# Designing a minibinder against an Acinetobacter IrrE-like protein

The target is an IrrE N-terminal-like domain-containing protein from Acinetobacter.

Target sequence: MSSGCSVPRGYKVRPLSAQSIKDKARTVRDKFFNLLPADAIDLVRILEHTLHQYKVTFEVREIHEMPDVEGWTNPDASLVILREDVYDALCDSTNPMHNRARFTAAHELGHLFLHEGVAFARGSLPTHKHFEDSEWQADMFAAEFLMPTEICIGLTIEQIQAQFQVGYLAAKNKFNSLK

Starting binder: LPFELRFVDNMEGDPSLDKSINRLLKEYYFKLKATTDEAEIQRLLKEAFKKFLKIVRAHDGDDDQ

Backbone model:
């Protein structure tokens, strides 16, 4: 979970408010994946089976092929890539990085559902606002996709972590956003 | 079917994004039921997904308030 006001980490995209991104994440969860708000999300099934049925390619790359990034999505090419260590952690709930891997996967789904290809970002410098930042938008999508607001209201940080299998920082940020 | 096309007949009161998506899902539910040709099914699913993305990406969440 990155800061919403930090210097941009990604490319410039069409501006979206936090609420707009949350609405989109809820609709994707409900209407595309047929998930009830409290349903556990099977990200491996989504990446390997559900999206494949719509001709979205999912690939795994070795660490040396992607040393600087944990995942990568090209929405125009219908391609989602996870680095091998992220994928292995995603597949194994006893892995100490399991919950982070779940957030990384949801972040890449954010790119798939919210963003067009890289050509839109040409000419952007790291002066654009967070509402126009691809990585901020993908983080906002991932948070709501994994931790639906309507379920999280009234839960503690620990309950959010347990119910949605997210890391402490992601759950804390969600909890604080609802105060 | 891999894409579970669920829609409702009455969307009164629902957000405009959900209404747009429900219309899309209804359209493709009937198109998919009208064919058993696997190549046509794959084409329709790919087309439906592209339209789904277009609607989601174009929606402005502030227009419903």
């Amino acid at each position: 979970m990155s800061s919403g006001c930090s210097v941009p980490r990604g490319y410039k995209v069409r501006p979206l408010s936090a609420q707009s991104i949350k609405d989109k994440a809820r609709t994707v969860r409900d209407k595309f994946f047929n998930l009830l708000p409290a349903d556990a999300i099977d990200l491996v099934r989504i990446l390997e089976h559900t999206l494949h049925q719509y001709k979205v390619t999912f690939e795994v790359r070795e660490i040396h092929e992607m040393p600087d990034v944990e995942g990568w999505t090209n929405p125009d090419a219908s391609l989602v890539i996870l680095r091998e260590d992220v994928y292995d952690a995603l597949c194994d709930s006893t892995n100490p990085m399991h919950n982070r891997a779940r957030f990384t996967a949801a972040h890449e789904l954010g790119h798939l559902f919210l963003h067009e290809g890289v050509a839109f970002a040409r000419g952007s410098l790291p002066t654009h606002k967070h509402f126009e930042d691809s990585e901020w938008q993908a983080d906002m999508f991932a948070a709501e996709f994994l931790m639906p607001t309507e379920i999280c209201i009234g839960l503690t940080i620990e309950q959010i972590q347990a119910q949605f299998q997210v890391g402490y920082l992601a759950a804390k940020n969600k909890f604080n956003s609802l105060k | 079917l891999p894409f579970e096309l669920r829609f409702v007949d009455n969307m009164e009161g629902d957000p405009s994004l959900d209404k747009s998506i429900n219309r899309l899902l209804k359209e493709y539910y009937f198109k998919l039921k009208a064919t058993t040709d696997e190549a046509e099914i794959q084409r329709l699913l790919k087309e439906a997904f592209k339209k789904f993305l277009k609607i989601v990406r174009a929606h402005d969440g502030d227009d419903d308030q």

All structures and binding outcomes here are computed predictions, not measurements.

## Mutant 1

The binder edits are alanine 48 to leucine and phenylalanine 52 to isoleucine, both in helix 2. Ala48 has no steady contact, while Phe52 rests against target Val28, Phe32 and Phe113.

The mutant is predicted to bind better and becomes the running best. Leu48 reaches target Tyr54, Ile52 keeps only Phe32, and binder Lys46, Val56 and Arg57 gain contacts. Redistributing bulk may seat the helix better, though neither edit is tested alone.

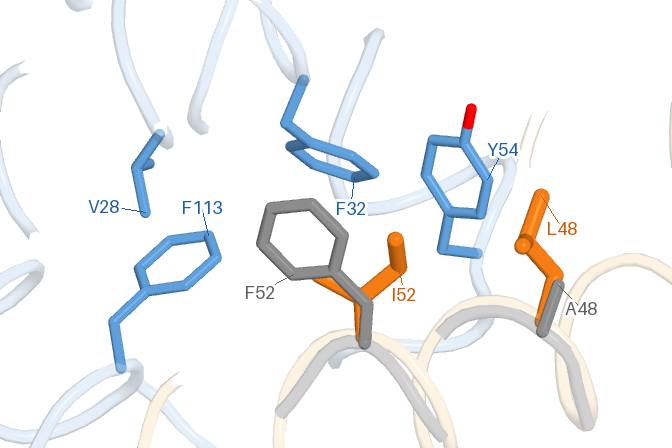
Phenylalanine 52 to isoleucine and alanine 48 to leucine (old gray, new orange), with target Val28, Phe32, Tyr54 and Phe113 (blue). Each close-up shows one of several predicted models, with close polar atoms joined by dashes; the text counts only contacts that most of the models share.

## Mutant 2

Leucine 25 to valine alters a helix 1 residue grazing target Lys31. Valine 56 to glutamate alters a helix 2 residue nestled against target Lys24 and Val28.

The modelled interaction gets much weaker, and no reliable pose emerges. Burying a charge beside nonpolar Val28 is a plausible cost.

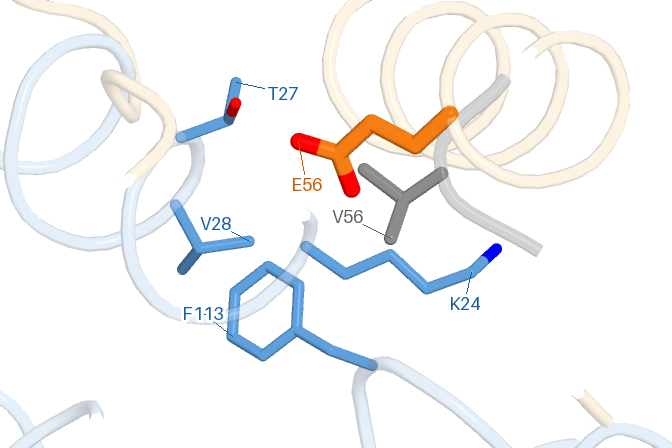
Valine 56 to glutamate, overlaid on the earlier pose, with target Lys24 and Val28.

## Mutant 3

Arginine 6 to lysine accompanies leucine 53 to serine. Arg6, in the opening loop, touches target Asn34; Leu53, in helix 2, meets target Phe113.

The pair is computed to be strongly unfavorable, leaving no trustworthy complex. Small, polar serine probably cannot cover the aromatic ring as leucine does.

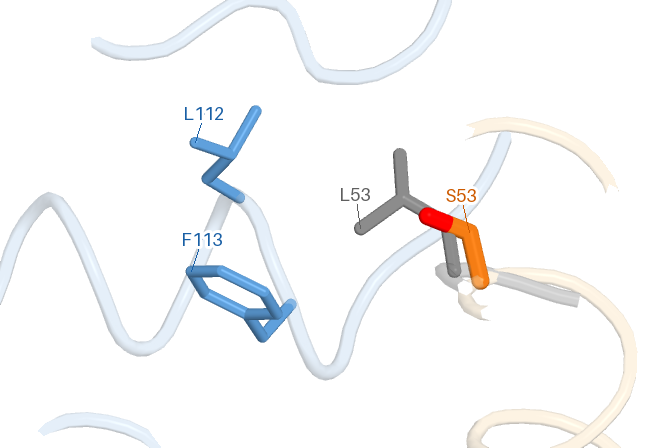
Leucine 53 to serine, overlaid on the earlier pose, with target Leu112 and Phe113.

## Mutant 4

Helix 2 receives valine 56 to isoleucine and alanine 58 to aspartate. Val56 contacts target Lys24 and Val28, while Ala58 brushes Arg14 and Lys24.

Predicted binding is about unchanged, so neither edit is kept. Ile56 preserves valine's contacts, perhaps because both are nonpolar and beta-branched. Asp58 only skims target Arg14.

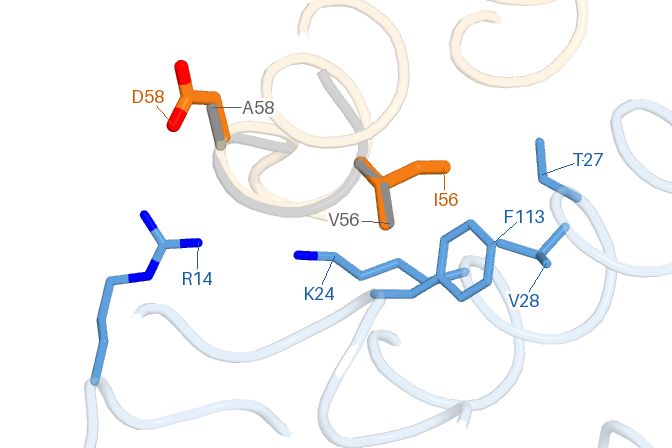
Valine 56 to isoleucine and alanine 58 to aspartate, with target Arg14, Lys24 and Val28.

## Mutant 5

Two loop edits follow: glutamate 4 to tyrosine and aspartate 60 to tyrosine. Glu4 grazes target Asn34, and Asp60 forms a salt bridge with target Arg14.

The mutant is predicted to bind far worse and cannot be placed reliably. Uncharged tyrosine cannot keep the salt bridge, which may contribute.

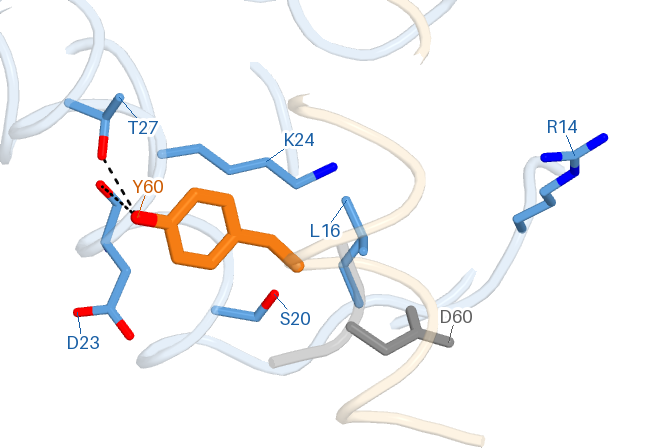
Aspartate 60 to tyrosine, with target Arg14, Leu16 and Lys24.

## Mutant 6

The edits are glutamate 4 to glutamine, glutamine 42 to isoleucine and arginine 57 to lysine. Glu4 brushes target Asn34. In helix 2, Gln42 meets target Lys55, while Arg57 hydrogen-bonds to the backbone of target Leu112 and His115 and lies along Leu114 and Glu116.

Together they are predicted to impair binding severely, with no dependable pose. Lysine keeps the charge but probably cannot reproduce the multiple hydrogen bonds of arginine's guanidinium group.

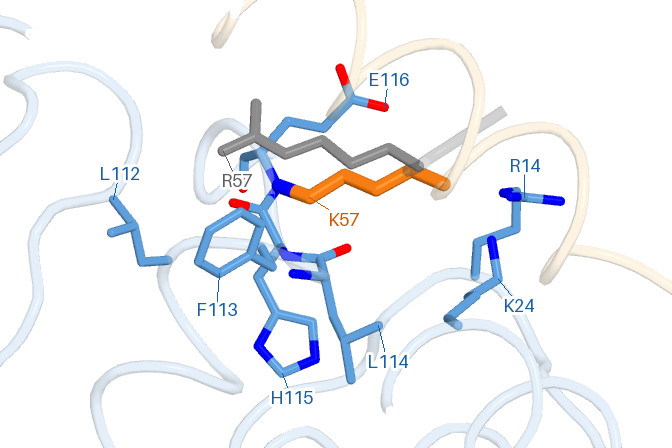
Arginine 57 to lysine, overlaid on the earlier pose, with target Leu112, His115 and Glu116.

## Mutant 7

Leucine 53 to methionine joins valine 56 to leucine. Leu53 touches target Phe113, and Val56 touches target Lys24 and Val28.

The modelled interaction gets far weaker. Yet Met53 adds target Leu112, and Leu56 adds Phe113. Binder Arg57 loses its backbone hydrogen bond to target Lys24, and binder Asp18 nears the like-charged target Asp30. The longer side chains may shift the binder, but the contacts do not fully explain the loss.

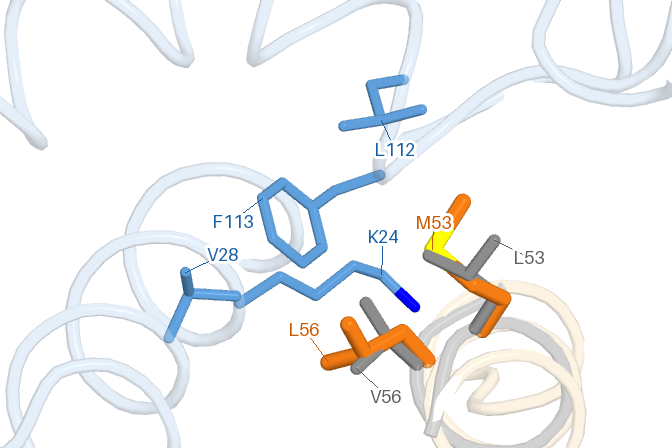
Valine 56 to leucine and leucine 53 to methionine, with target Lys24, Val28, Leu112 and Phe113.

## Mutant 8

Leucine 5 to valine changes a loop residue skimming target Tyr54. Phenylalanine 49 to glutamine changes a helix 2 residue surrounded by the target's Phe32, Tyr54, Val56, Leu112 and Phe113.

The combination is computed to be highly unfavorable. No credible pose remains, plausibly because a polar amide suits this hydrophobic pocket poorly.

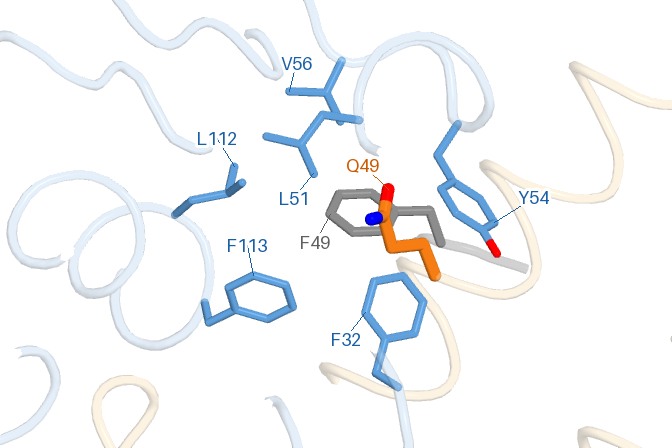
Phenylalanine 49 to glutamine, overlaid on the earlier pose, with target Phe32, Tyr54 and Phe113.

## Mutant 9

Glutamate 4 to aspartate and proline 15 to serine both affect loop positions. Glu4 grazes target Asn34; Pro15 has no steady partner.

Predicted binding stays about level, and the edits are dropped. Ser15 brushes target Thr27, and binder Asp14 pairs with target Lys31, but binder positions 4 and 6 release Asn34. Gains and losses may cancel.

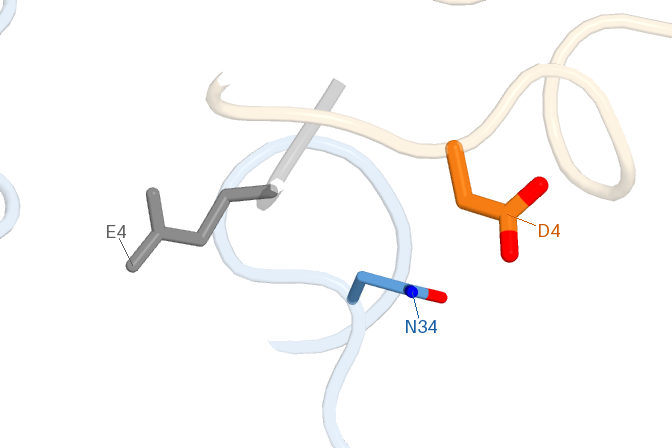
Glutamate 4 to aspartate beside target Asn34, with the old binder overlaid on the new pose.

## Mutant 10

This mutant combines phenylalanine 3 to valine, leucine 53 to alanine and alanine 58 to glutamate. Loop residue Phe3 grazes target Arg45, Leu53 covers target Phe113, and Ala58 brushes target Arg14 and Lys24.

It is predicted to bind much worse, without a reliable pose. Alanine may be too short to cover Phe113.

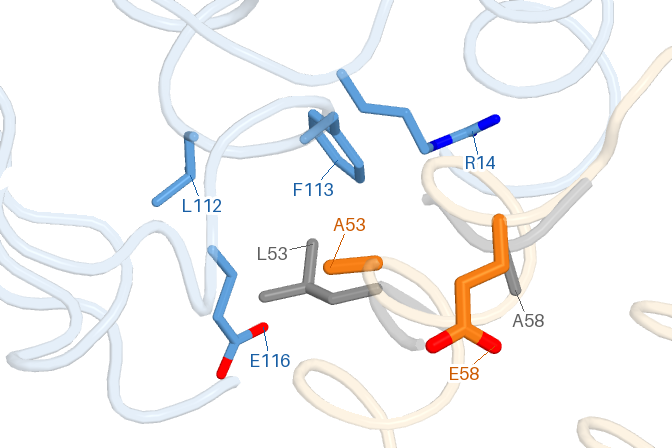
Leucine 53 to alanine and alanine 58 to glutamate, with target Arg14 and Phe113.

## Mutant 11

The edits are aspartate 18 to leucine, leucine 45 to valine and aspartate 60 to glutamate. Asp18 in helix 1 hydrogen-bonds to target Thr27, Leu45 in helix 2 meets target Tyr54, and Asp60 pairs with target Arg14.

They are predicted to impair binding greatly, leaving the pose uncertain. A lost hydrogen bond, reduced nonpolar reach or a misaligned salt bridge could each be responsible.

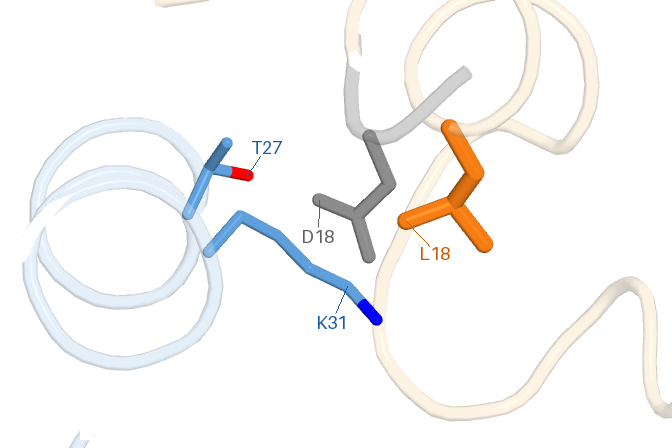
Aspartate 18 to leucine, overlaid on the earlier pose, with target Thr27 and Lys31.

## Mutant 12

Phenylalanine 3 to glycine comes with leucine 17 to lysine and lysine 46 to tyrosine. Phe3 skims target Arg45, Leu17 in helix 1 lies against target Lys24 and Thr27, and Lys46 in helix 2 meets target Lys55.

The modelled interaction gets much weaker. Tyr46 retains its partner, but Gly3 and Lys17 have none, and binder Asp60 loses its salt bridge. Target lysines may repel Lys17.

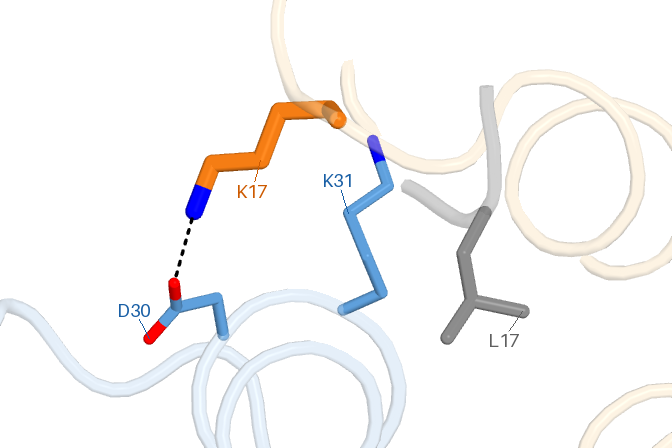
Leucine 17 to lysine, with target Asp30 and Lys31 and the old binder overlaid on the new pose.

## Mutant 13

Helix 2 takes lysine 46 to glutamine, phenylalanine 49 to leucine and arginine 57 to tyrosine. The old residues contact the target's Lys55, hydrophobic pocket and Leu112–Glu116 stretch, respectively.

The set is computed to be very unfavorable, with no convincing pose. Leucine may underfill the pocket, and tyrosine probably cannot replace arginine's hydrogen bonds.

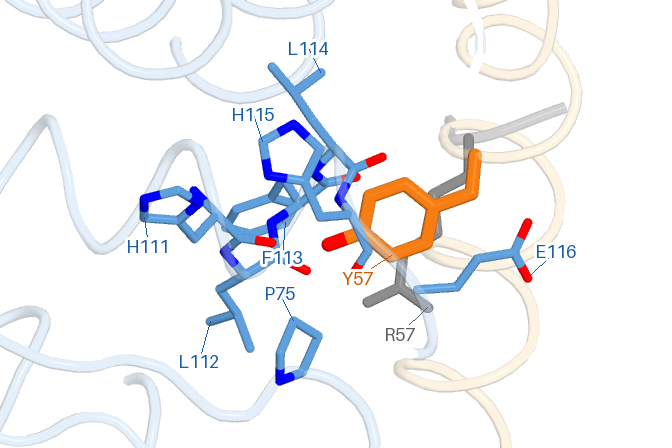
Arginine 57 to tyrosine, overlaid on the earlier pose, with target Leu112, His115 and Glu116.

## Mutant 14

Leucine 53 to aspartate and arginine 57 to glutamate replace the partners of target Phe113 and the adjoining backbone.

The mutant is predicted to bind far worse and finds no dependable placement. Carboxylates likely suit neither the aromatic surface nor backbone carbonyls, which need hydrogen-bond donors.

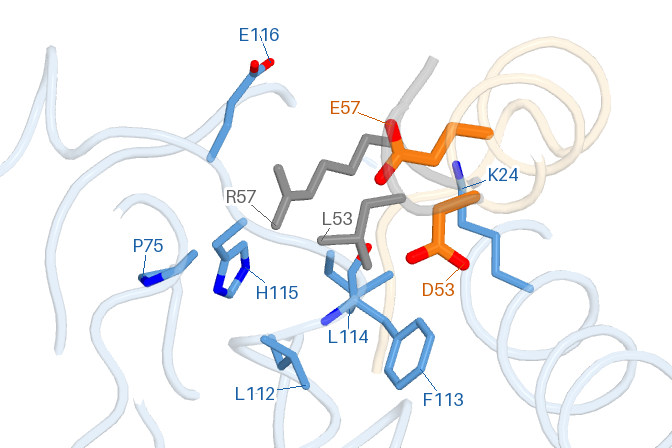
Arginine 57 to glutamate and leucine 53 to aspartate, overlaid on the earlier pose, with target Phe113 and Glu116.

## Mutant 15

The edits are phenylalanine 3 to valine, aspartate 14 to methionine and alanine 58 to glutamate. Phe3 grazes target Arg45, loop residue Asp14 lacks a steady contact, and Ala58 brushes target Arg14 and Lys24.

The modelled interaction gets stronger, making this the running best. Val3 settles against target Gln53 and Tyr54, while Met14 and Glu58 make only glancing contacts. Binder Glu4 gains a backbone hydrogen bond to target Asn34, so a better-seated opening loop may explain the gain. Mutant 10 shares two of these edits, which points to Ala53 as its likely liability.

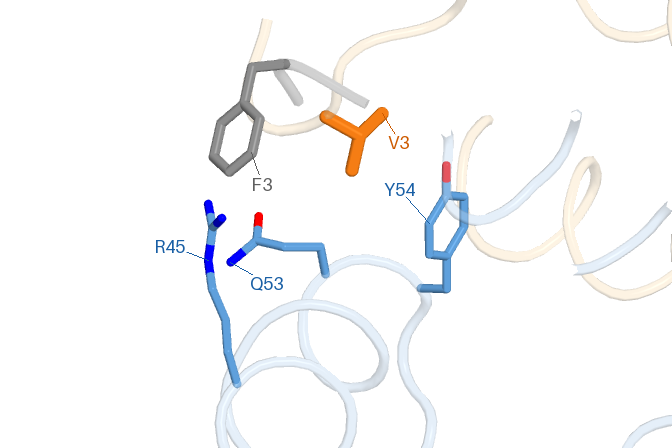
Phenylalanine 3 to valine, with target Arg45, Gln53 and Tyr54.

## Mutant 16

Isoleucine 21 to leucine accompanies valine 56 to serine and arginine 57 to lysine. Ile21 in helix 1 meets target Lys31, Val56 meets target Lys24 and Val28, and Arg57 bonds to the target backbone.

These edits are predicted to impair binding sharply and are discarded. Ser56 hydrogen-bonds to target Lys24 but leaves Val28, Lys57 trades arginine's hydrogen bonds for a salt bridge with target Glu116, and Leu21 makes only light contact. The new polar contacts apparently cannot repay these losses.

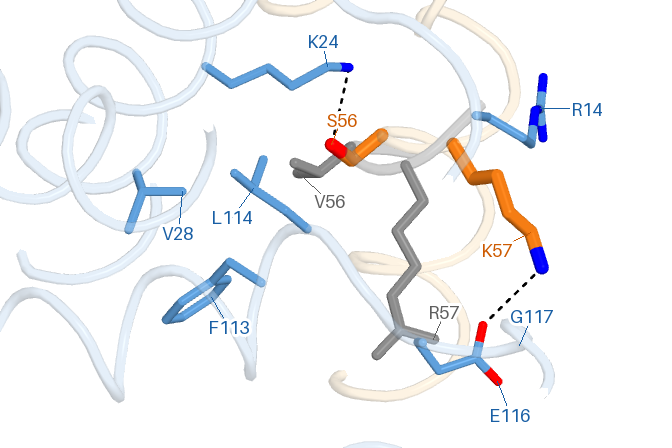
Arginine 57 to lysine and valine 56 to serine, with target Lys24, Val28 and Glu116.

## What the target wants

The overall best is mutant 15, predicted to bind far better than the start. It carries Leu48 and Ile52 from mutant 1, plus Val3, Met14 and Glu58.

Final binder: LPVELRFVDNMEGMPSLDKSINRLLKEYYFKLKATTDEAEIQRLLKELFKKILKIVREHDGDDDQ

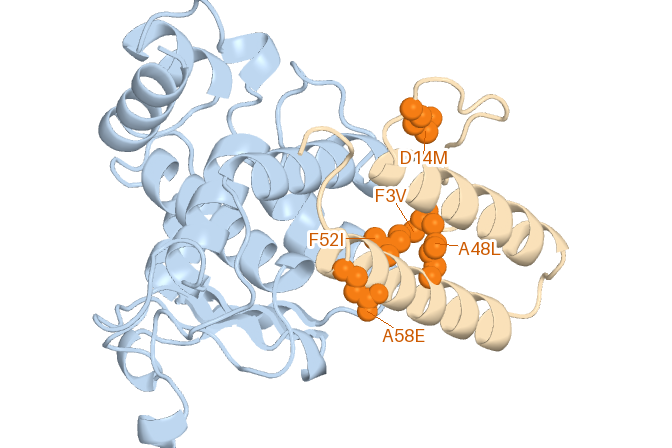
The final complex, with the target pale blue, the binder pale orange and side chains that differ from the start as orange spheres.

The predictions favor an interface centered on binder helix 2, although combined edits make each position's preference an inference. Position 49 suits an aromatic ring in the hydrophobic pocket, 53 a leucine against target Phe113, and 56 a beta-branched nonpolar residue against target Val28. Position 57 suits arginine, donating hydrogen bonds to the target backbone.

Around this core, the favored binder places nonpolar Val3 and Leu45 by target Tyr54, Leu17 and hydrogen-bonding Asp18 by target Thr27, and Asp60 opposite target Arg14. Binder position 58 tolerates acidic residues.

The predictions disfavor polar residues at binder positions 49, 53 and 56, lengthening 53 and 56 together, and replacing Arg57, even with lysine.